# Varying a minibinder against ATP phosphoribosyltransferase

The starting design is a 65-residue minibinder that rests two helices against ATP phosphoribosyltransferase from Cyanobacteriota, the first enzyme of histidine biosynthesis. Every structure and change in binding described here comes from computation, not measurement.

Target sequence, possibly a single domain: MLTIALPKGSLLRDSIDRFQQIGLDFSAFLEPKNRQLQILDPTHRAKALLVRAWDVPVYVEYGQAQLGIVGYDILREKKPAVAQLADLNFGGCRLSVAVPQASPYRRSVDLPPHGRVASKFVHCALEHFRRLDLPVEIIPLYGSVELGPITGMSEAIVDLVSTGRTLQENGLMEIEVLFDSSARLIAHPLSYRVNGDRLLDWVEKLRSVI

Starting binder: GELERLQRELATIKALMPIWVEVAREEWIRSGGRQSDPKTQYAMDVYTALRDRWYEVEDRIARLQ

Predicted complex (target, then binder):
């Protein structure tokens, strides 16, 4: 039986819609009173696990799910041992540097040496500032990273931006994009050797509805 | 009615959010800049819940108008 790791949060609805287009109905996860973390599709051909987006790669990497859907941002940050099988072309956003509009900073290189940057994406942020030869301190914040500059914990943030609403409402401005992100279909890199034609059939069906 | 109740809730949220920003700042300073401090984390969690509720309330108000 095929097991699929689906991400809680902003990617969930589109993920479920894609599986529904190929005959797998996991829409019970979208019900407001839903408490289930595992749903068997009505045709009994597959089941889905509802997990935190951050944890989807772990479920796939360790074989608890054969397929998963997760944002490219998480793949870039965690670099899990998984294969990316497709860009699903939804959940578009970008990972960006943002600063207070009232600050003098307009480019990443304007930040002071040993300045502080708040981010959930610690590795991505470190790579960016190391490439610029700018010694900054990354302050890991896993919630509302806009609190970094608002409270004075940091001069900047590195975070996902979609519409820019949170940035605008908090007097922050986006100054540089690190990369774009979208939802990706992932599998364990050895899945084709172990799961054979059944996995391939489902992957091709998903590709046909992108 | 419901619109008036939501507008009062929104006003309350907007009044509380800067208070919890200041609580987070004070606890962070008290801890010596330790982001993992439990009181700092609690204040940040309260702020996050208020922000999420703020957006939900605004969306509901928009649907009523």
């Amino acid at each position: 039986m095929l097991t699929i790791a689906l991400p809680k949060g902003s990617l969930l609805r589109d993920s479920i819609d894609r599986f529904q287009q190929i005959g797998l109905d996991f829409s019970a996860f979208l019900e407001p009173k839903n408490r289930q973390l595992q749903i068997l599709d009505p045709t009994h051909r597959a089941k889905a696990l509802l997990v935190r987006a951050w944890d989807v790669p772990v479920y796939v990497e360790y074989g608890q799910a054969q397929l998963g859907i997760v944002g490219y941002d998480i793949l870039r940050e965690k670099k899990p041992a998984v294969a990316q099988l497709a860009d699903l072309n939804f959940g578009g956003c970008r990972l960006s540097v943002a600063v207070p509009q009232a600050s003098p900073y307009r480019r990443s290189v304007d930040l002071p040496p040993h300045g502080r940057v708040a981010s959930k994406f610690v590795h991505c942020a470190l790579e960016h500032f190391r490439r610029l030869d700018l010694p900054v301190e990354i302050i890991p914040l896993y919630g509302s990273v806009e609190l970094g500059p608002i409270t004075g914990m940091s001069e900047a943030i590195v975070d996902l931006v979609s519409t820019g609403r949170t940035l605008q409402e908090n007097g922050l401005m986006e100054i540089e994009v690190l990369f774009d992100s979208s939802a990706r279909l992932i599998a364990h890199p050895l899945s084709y050797r172990v799961n054979g034609d059944r996995l391939l059939d489902w992957v091709e069906k998903l590709r046909s509805v992108i | 009615g419901e619109l008036e109740r939501l507008q009062r809730e929104l006003a309350t949220i907007k009044a509380l959010m800067p208070i919890w920003v200041e609580v987070a700042r004070e606890e962070w300073i008290r801890s010596g800049g330790r982001q993992s401090d439990p009181k700092t984390q609690y204040a940040m969690d309260v702020y996050t819940a208020l922000r999420d509720r703020w957006y939900e309330v605004e969306d509901r108000i928009a649907r009523l108008q």

On the binder's first helix, Val21, Arg25 and Trp28 lie against target Ile150, Thr151 and Met153, respectively. On the second, Met44 covers target Leu141 and Leu147, while Tyr47, Thr48 and Arg51 form a polar network with target Ser144 and Glu146. Farther along, binder Tyr55 and Glu58 meet the target helix carrying Arg165, Thr166 and Glu169.

Mutations always refer to the binder. Each variant is compared with the parent sequence, meaning the best design up to that point.

## 1. Tyr47→Trp/Trp54→Tyr/Tyr55→Gln

The binder bearing Tyr47→Trp/Trp54→Tyr/Tyr55→Gln is predicted to engage the target less tightly than the parent sequence does. In the parent's second helix, Tyr47 hydrogen-bonds to target Glu146 and Tyr55 to target Thr166 and Glu169, while Trp54 only grazes Glu169. The variant cannot be placed reliably. Losing both tyrosines may matter, but no single mutation can be blamed.

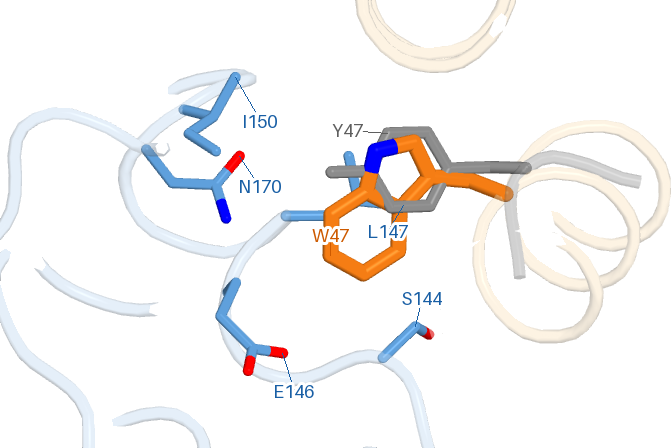
Tyr47→Trp near target Ser144, Glu146 and Leu147, with the old side chain gray, the new one orange and target residues blue. Here and below, any dashes link polar atoms that lie close in one sampled model; some don't hold up in repeat predictions, and the text doesn't count them.

## 2. Ala24→Val

With Ala24→Val installed, the design is expected to prove an equivalent binder. Alanine on the first helix just reaches target Met153, whereas the larger valine settles against target Thr151. That contact brings no clear benefit here, and the parent stands.

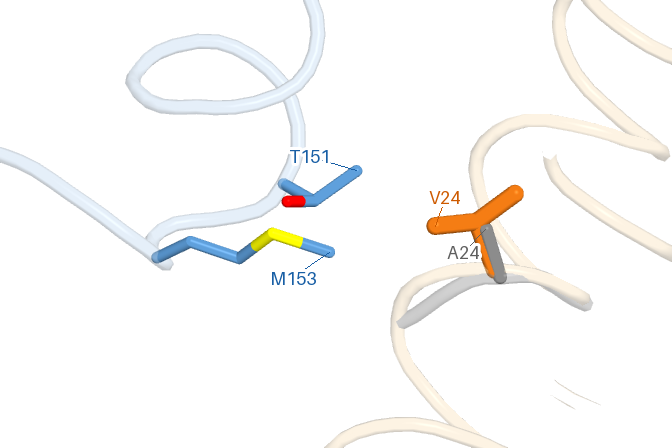
Ala24→Val beside target Thr151 and Met153.

## 3. Trp28→Tyr

In the Trp28→Tyr variant, the modelled association is about as strong as in the parent sequence. Either ring leans from the first helix onto target Met153, suggesting that a smaller aromatic can do the same job. Tryptophan stays.

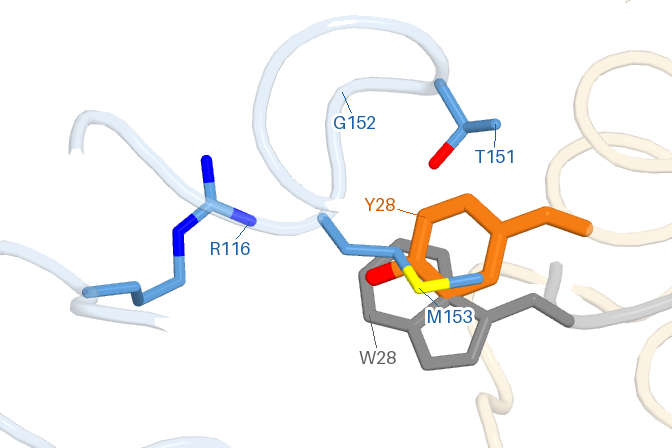
Trp28→Tyr with target Arg116, Thr151, Gly152 and Met153.

## 4. Glu26→Ala/Gln35→Leu/Arg51→Gln

For Glu26→Ala/Gln35→Leu/Arg51→Gln, the predicted verdict is an impaired binder. In the parent, Glu26 on the first helix makes no lasting contact, and Gln35 in the loop skims target residues 139 to 141. Binder Arg51 hydrogen-bonds to target Ser144 and forms a salt bridge with Glu146. Removing its charge is a plausible cause, though the mutations come together and yield no trustworthy bound structure.

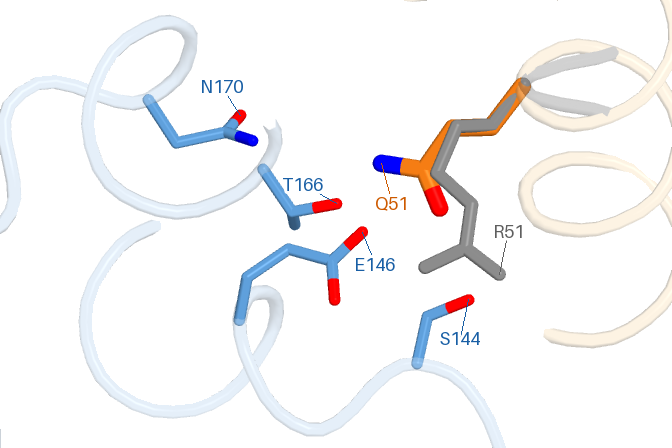
Arg51→Gln near target Ser144 and Glu146, with the variant superimposed on the parent's pose.

## 5. Arg25→Tyr

The binder bearing Arg25→Tyr is computed to hold the target less tightly than the parent sequence does. Arginine lies along target Thr151, and a rigid ring may fit poorly where that flexible chain runs. The variant's placement is too uncertain to confirm this.

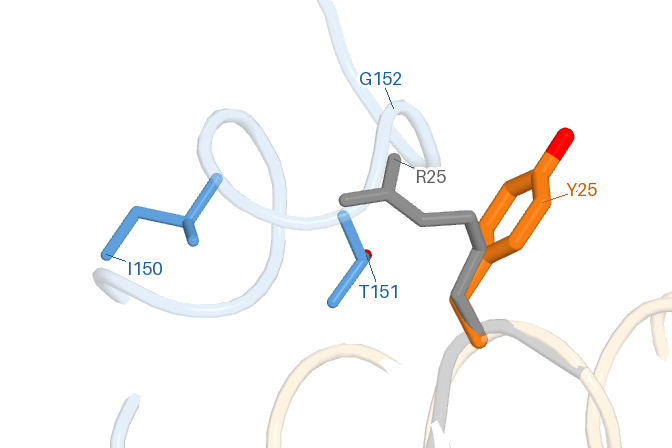
Arg25→Tyr near target Ile150, Thr151 and Gly152, overlaid on the parent's pose.

## 6. Tyr55→Glu

With Tyr55→Glu in place, predicted binding is about the same. Tyrosine rests on target Arg165 and hydrogen-bonds to Thr166 and Glu169, whereas glutamate merely brushes Thr166. Binder Val21 also leaves target Ile150, and binder Glu58 no longer sits near the negative target Glu169. Reduced repulsion might offset the losses. The parent is kept.

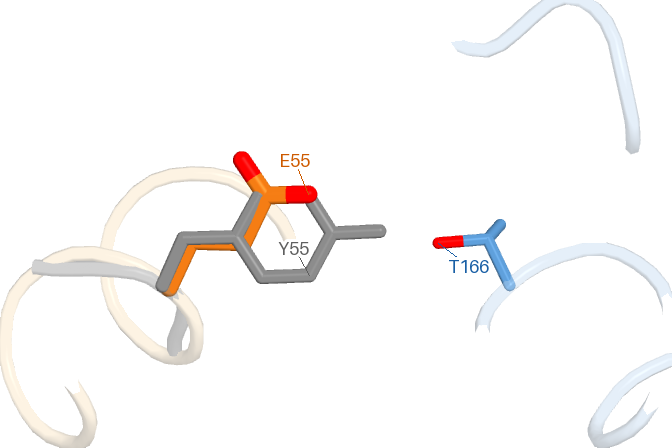
Tyr55→Glu beside target Thr166, with the parent superimposed on the variant's pose.

## 7. Trp28→Tyr/Met44→Ile/Arg51→Lys

In the Trp28→Tyr/Met44→Ile/Arg51→Lys variant, computed binding roughly matches that of the parent sequence. Tyr28 keeps the contact with target Met153, and Ile44 retains target Leu147 while trading Leu141 for Met153. Lys51 loses the hydrogen bond to target Ser144 but preserves the salt bridge to Glu146. Each mutation conserves side-chain character, which may explain the tolerance. None is carried forward.

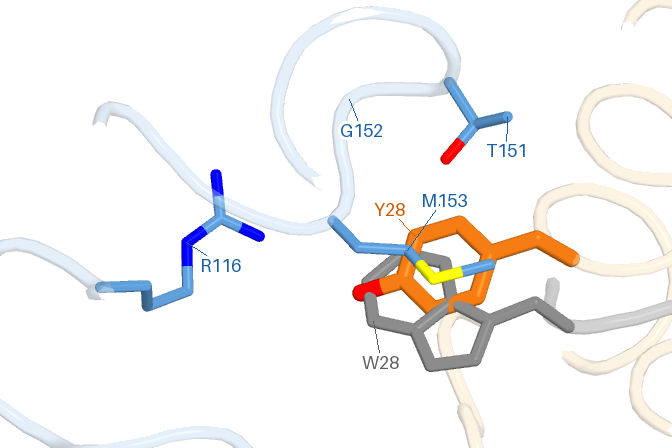
Trp28→Tyr in the triple variant, with target Arg116, Thr151, Gly152 and Met153.

## 8. Trp54→Lys

For Trp54→Lys, the predicted verdict is a greatly improved binder. Tryptophan hardly reaches target Glu169, but lysine forms a salt bridge with it. That target carboxylate also lies near binder Glu58, so a positive side chain probably both supplies a partner and eases a crowding of negative charge. This variant becomes the parent sequence.

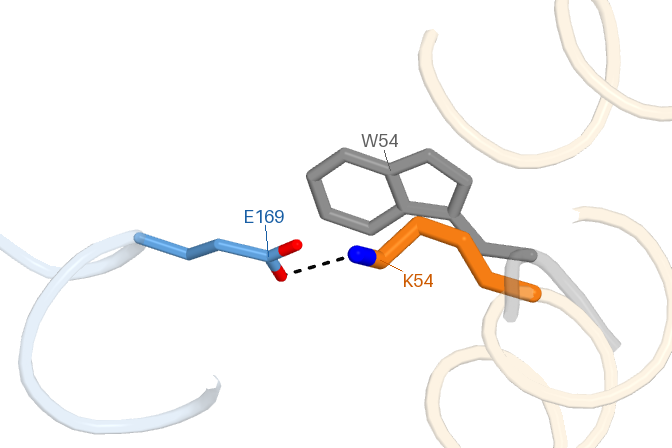
Trp54→Lys beside target Glu169.

## 9. Ala24→Val/Gln35→Leu/Arg51→Gln

The binder bearing Ala24→Val/Gln35→Leu/Arg51→Gln is predicted to engage the target less tightly than the new parent sequence does. Val24 makes fuller contact with target Thr151, while Leu35 keeps target Leu141 and Met153 but loses Ile139. Gln51 hydrogen-bonds to target Ser144 and Glu146, but a neutral amide cannot retain the salt bridge. Binder Tyr47 also stops resting on Glu146, and binder Asp59 loses the parent's salt bridge to target Arg165. As in variant 4, the lost charge at position 51 is a likely cause that is not tested alone.

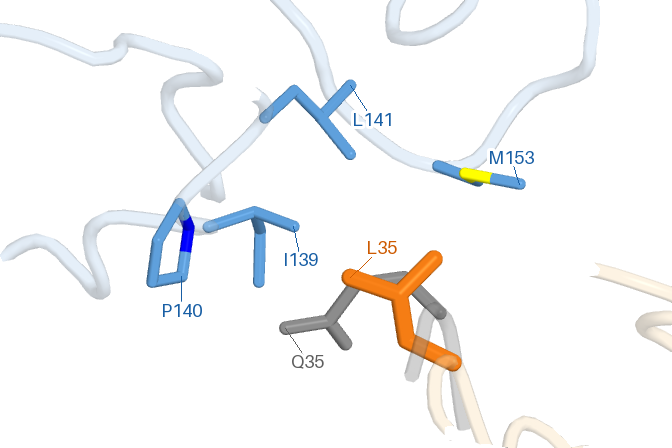
Gln35→Leu with target Ile139, Pro140, Leu141 and Met153.

## 10. Trp28→Leu

With Trp28→Leu installed, the design is expected to prove a far inferior binder. Tryptophan covers target Gly152 and Met153, whereas leucine meets Thr151 and Met153. A new hydrogen bond from binder Gln35 to the backbone of target Tyr142 does not compensate. Since tyrosine is tolerated in the earlier parent, this target loop seems to favor a broad, flat ring over a branched aliphatic chain.

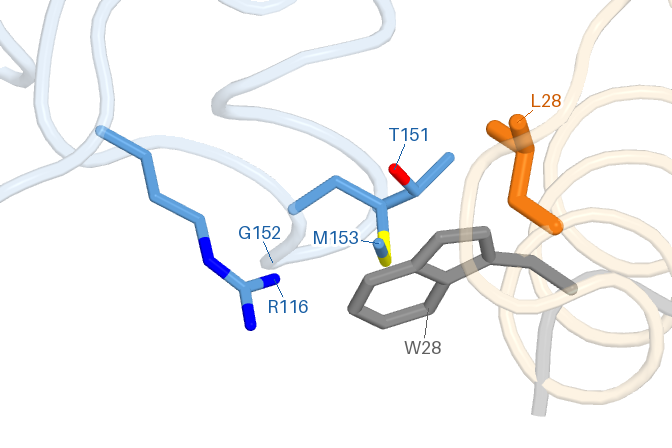
Trp28→Leu with target Arg116, Thr151, Gly152 and Met153.

## 11. Tyr55→Glu

In the Tyr55→Glu variant, now made alongside Lys54, the modelled association is weaker than in the parent sequence. Glutamate gives up tyrosine's contacts with target Arg165 and Thr166 and finds no stable partner, and binder Asp59 loses its salt bridge to Arg165. Binder Met44 and Thr48 gain contacts with target Met153 and Gly143, apparently too little to compensate. Binder Glu58 again separates from target Glu169, but that relief may be worth less than in variant 6 because Lys54 already balances the charge.

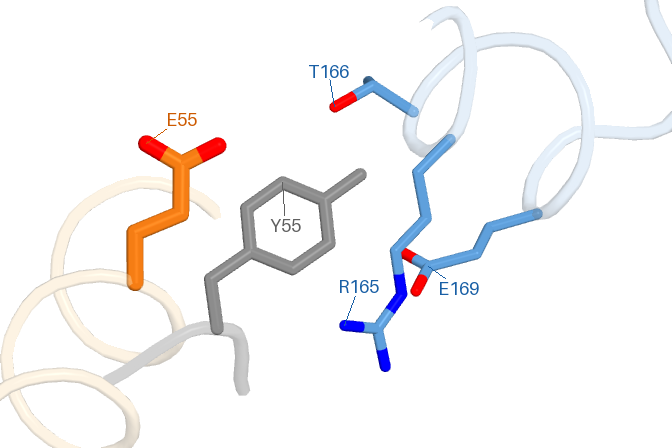
Tyr55→Glu near target Arg165, Thr166 and Glu169.

## 12. Ala24→Val

For Ala24→Val alongside Lys54, the computed verdict is an improved binder. Alanine only brushes target Thr151, while valine's extra methyl groups sit against it, probably filling a small gap. The same contact brings no gain in variant 2, and the contacts do not explain the difference. A mutation's value can depend on the sequence around it. Val24 joins Lys54 in the parent sequence.

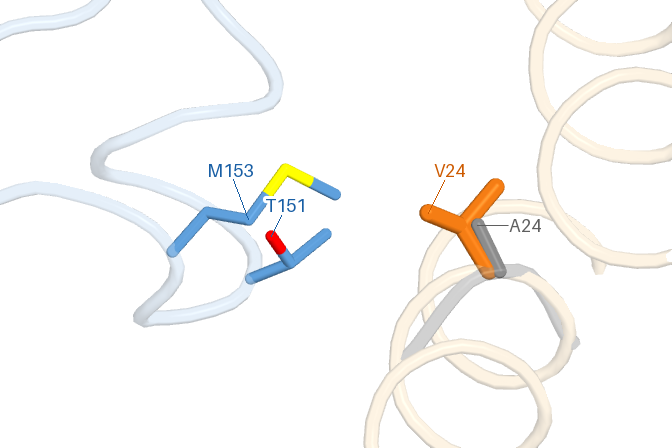
Ala24→Val with target Thr151 and Met153.

## 13. Gln35→Glu

The binder bearing Gln35→Glu is predicted to hold the target about as tightly as the parent sequence does. Both side chains lie against target Ile139 and Leu141, suggesting that their similar shape matters more here than their different charge. The mutation is not kept.

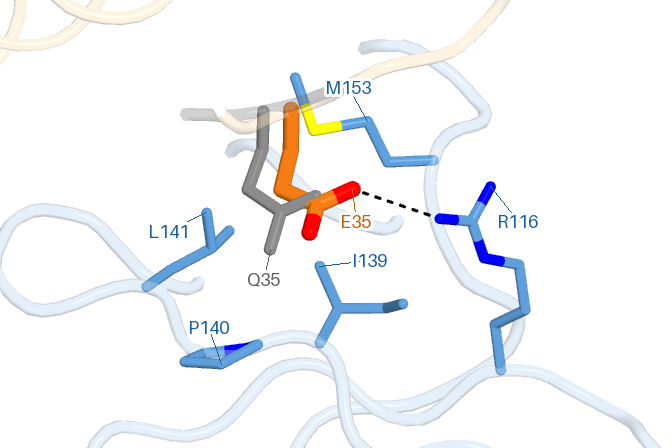
Gln35→Glu near target Arg116, Ile139, Pro140 and Leu141.

## 14. Gln35→Leu/Thr40→Leu/Val46→Thr

With Gln35→Leu/Thr40→Leu/Val46→Thr installed, the design is expected to prove a superior binder. The loop residue shifts from target Ile139 and Leu141 to Ile139 and Pro140. On the second helix, position 40 still only skims target Met153, and position 46 still has no lasting contact. Binder Trp28 loses its contact with target Gly152. Leucine may suit the nonpolar target strand, but it also appears in variants 4 and 9, and nothing isolates its contribution. All three mutations enter the parent sequence.

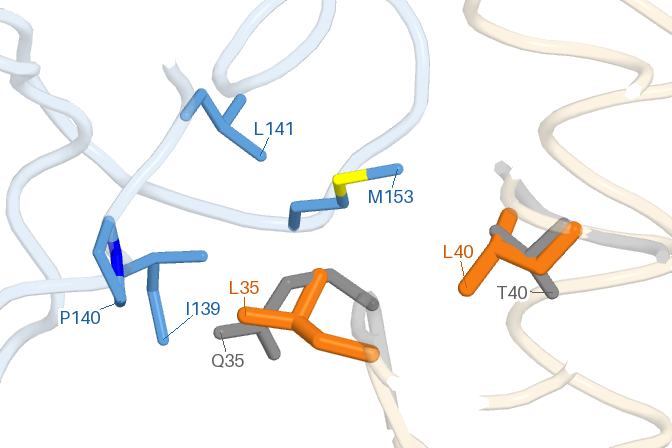
Gln35→Leu and Thr40→Leu with target Ile139, Pro140, Leu141 and Met153.

## 15. Arg25→His/Arg51→Tyr/Asp59→Thr

In the Arg25→His/Arg51→Tyr/Asp59→Thr variant, predicted binding is much weaker than in the parent sequence. The parent's Arg25 hydrogen-bonds to the backbone of target Ile150, while its Arg51 and Asp59 pair with target Glu146 and Arg165. The variant has no dependable bound arrangement. It probably sacrifices several polar anchors at once, and their shares cannot be separated.

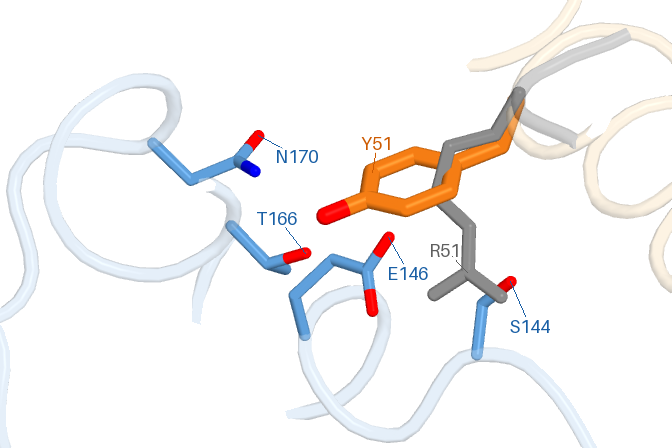
Arg51→Tyr near target Ser144 and Glu146, overlaid on the parent's pose.

## 16. Arg25→Leu

For Arg25→Leu, the predicted verdict is a severely impaired binder. Leucine still rests on target Thr151, but its side chain cannot donate a hydrogen bond to the backbone of target Ile150. Together with variant 5, this suggests that the site needs arginine's reach and polar tip as well as its bulk.

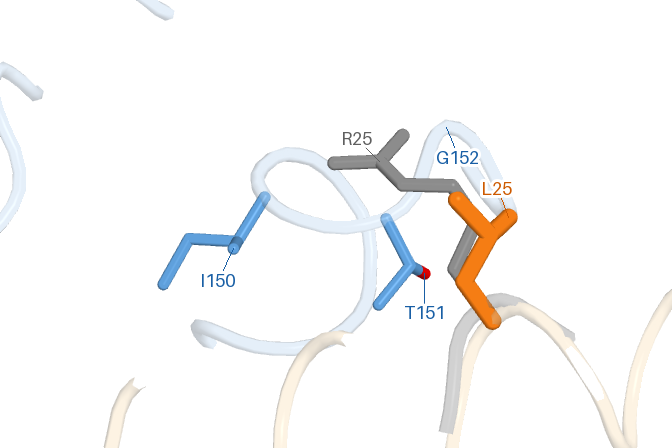
Arg25→Leu with target Ile150, Thr151 and Gly152.

## What this target wants from a binder

The best design is variant 14, which differs from the start by Ala24→Val/Gln35→Leu/Thr40→Leu/Val46→Thr/Trp54→Lys. It is predicted to bind far better than the starting design, and its interface is modelled with confidence.

Final binder: GELERLQRELATIKALMPIWVEVVREEWIRSGGRLSDPKLQYAMDTYTALRDRKYEVEDRIARLQ

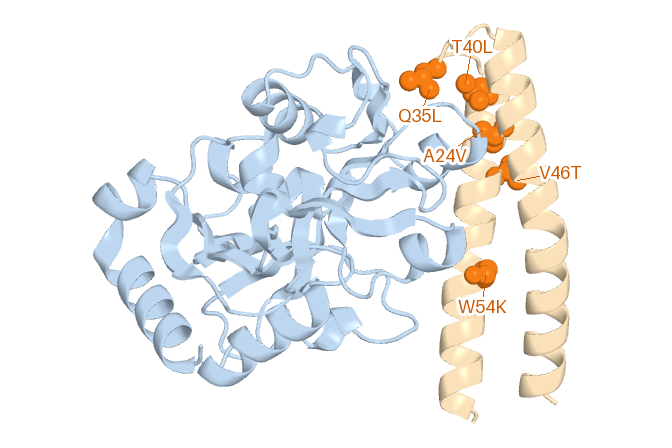
The final complex, with the target pale blue, the binder pale orange and side chains that differ from the start as orange spheres.

On the binder's first helix, the predictions favor valine at 24 against target Thr151, arginine at 25 reaching the backbone of target Ile150, and an aromatic ring at 28 over target Met153. Binder Val21, Leu35 and Met44 cover nearby nonpolar surface, though the benefit of Leu35 appears only together with Leu40 and Thr46.

On the second helix, they favor complementary charges, most clearly lysine at 54 facing target Glu169. A positive residue at 51 appears to suit target Glu146, and acids at 58 and 59 pair with target Arg165. Binder Tyr47, Thr48 and Tyr55 add hydrogen bonds around these pairs.

The predictions argue against leucine or tyrosine at 25, leucine at 28, and glutamate at 55 once Lys54 is present. They also disfavor every tested combination that removes the positive charge at 51 or replaces both Tyr47 and Tyr55.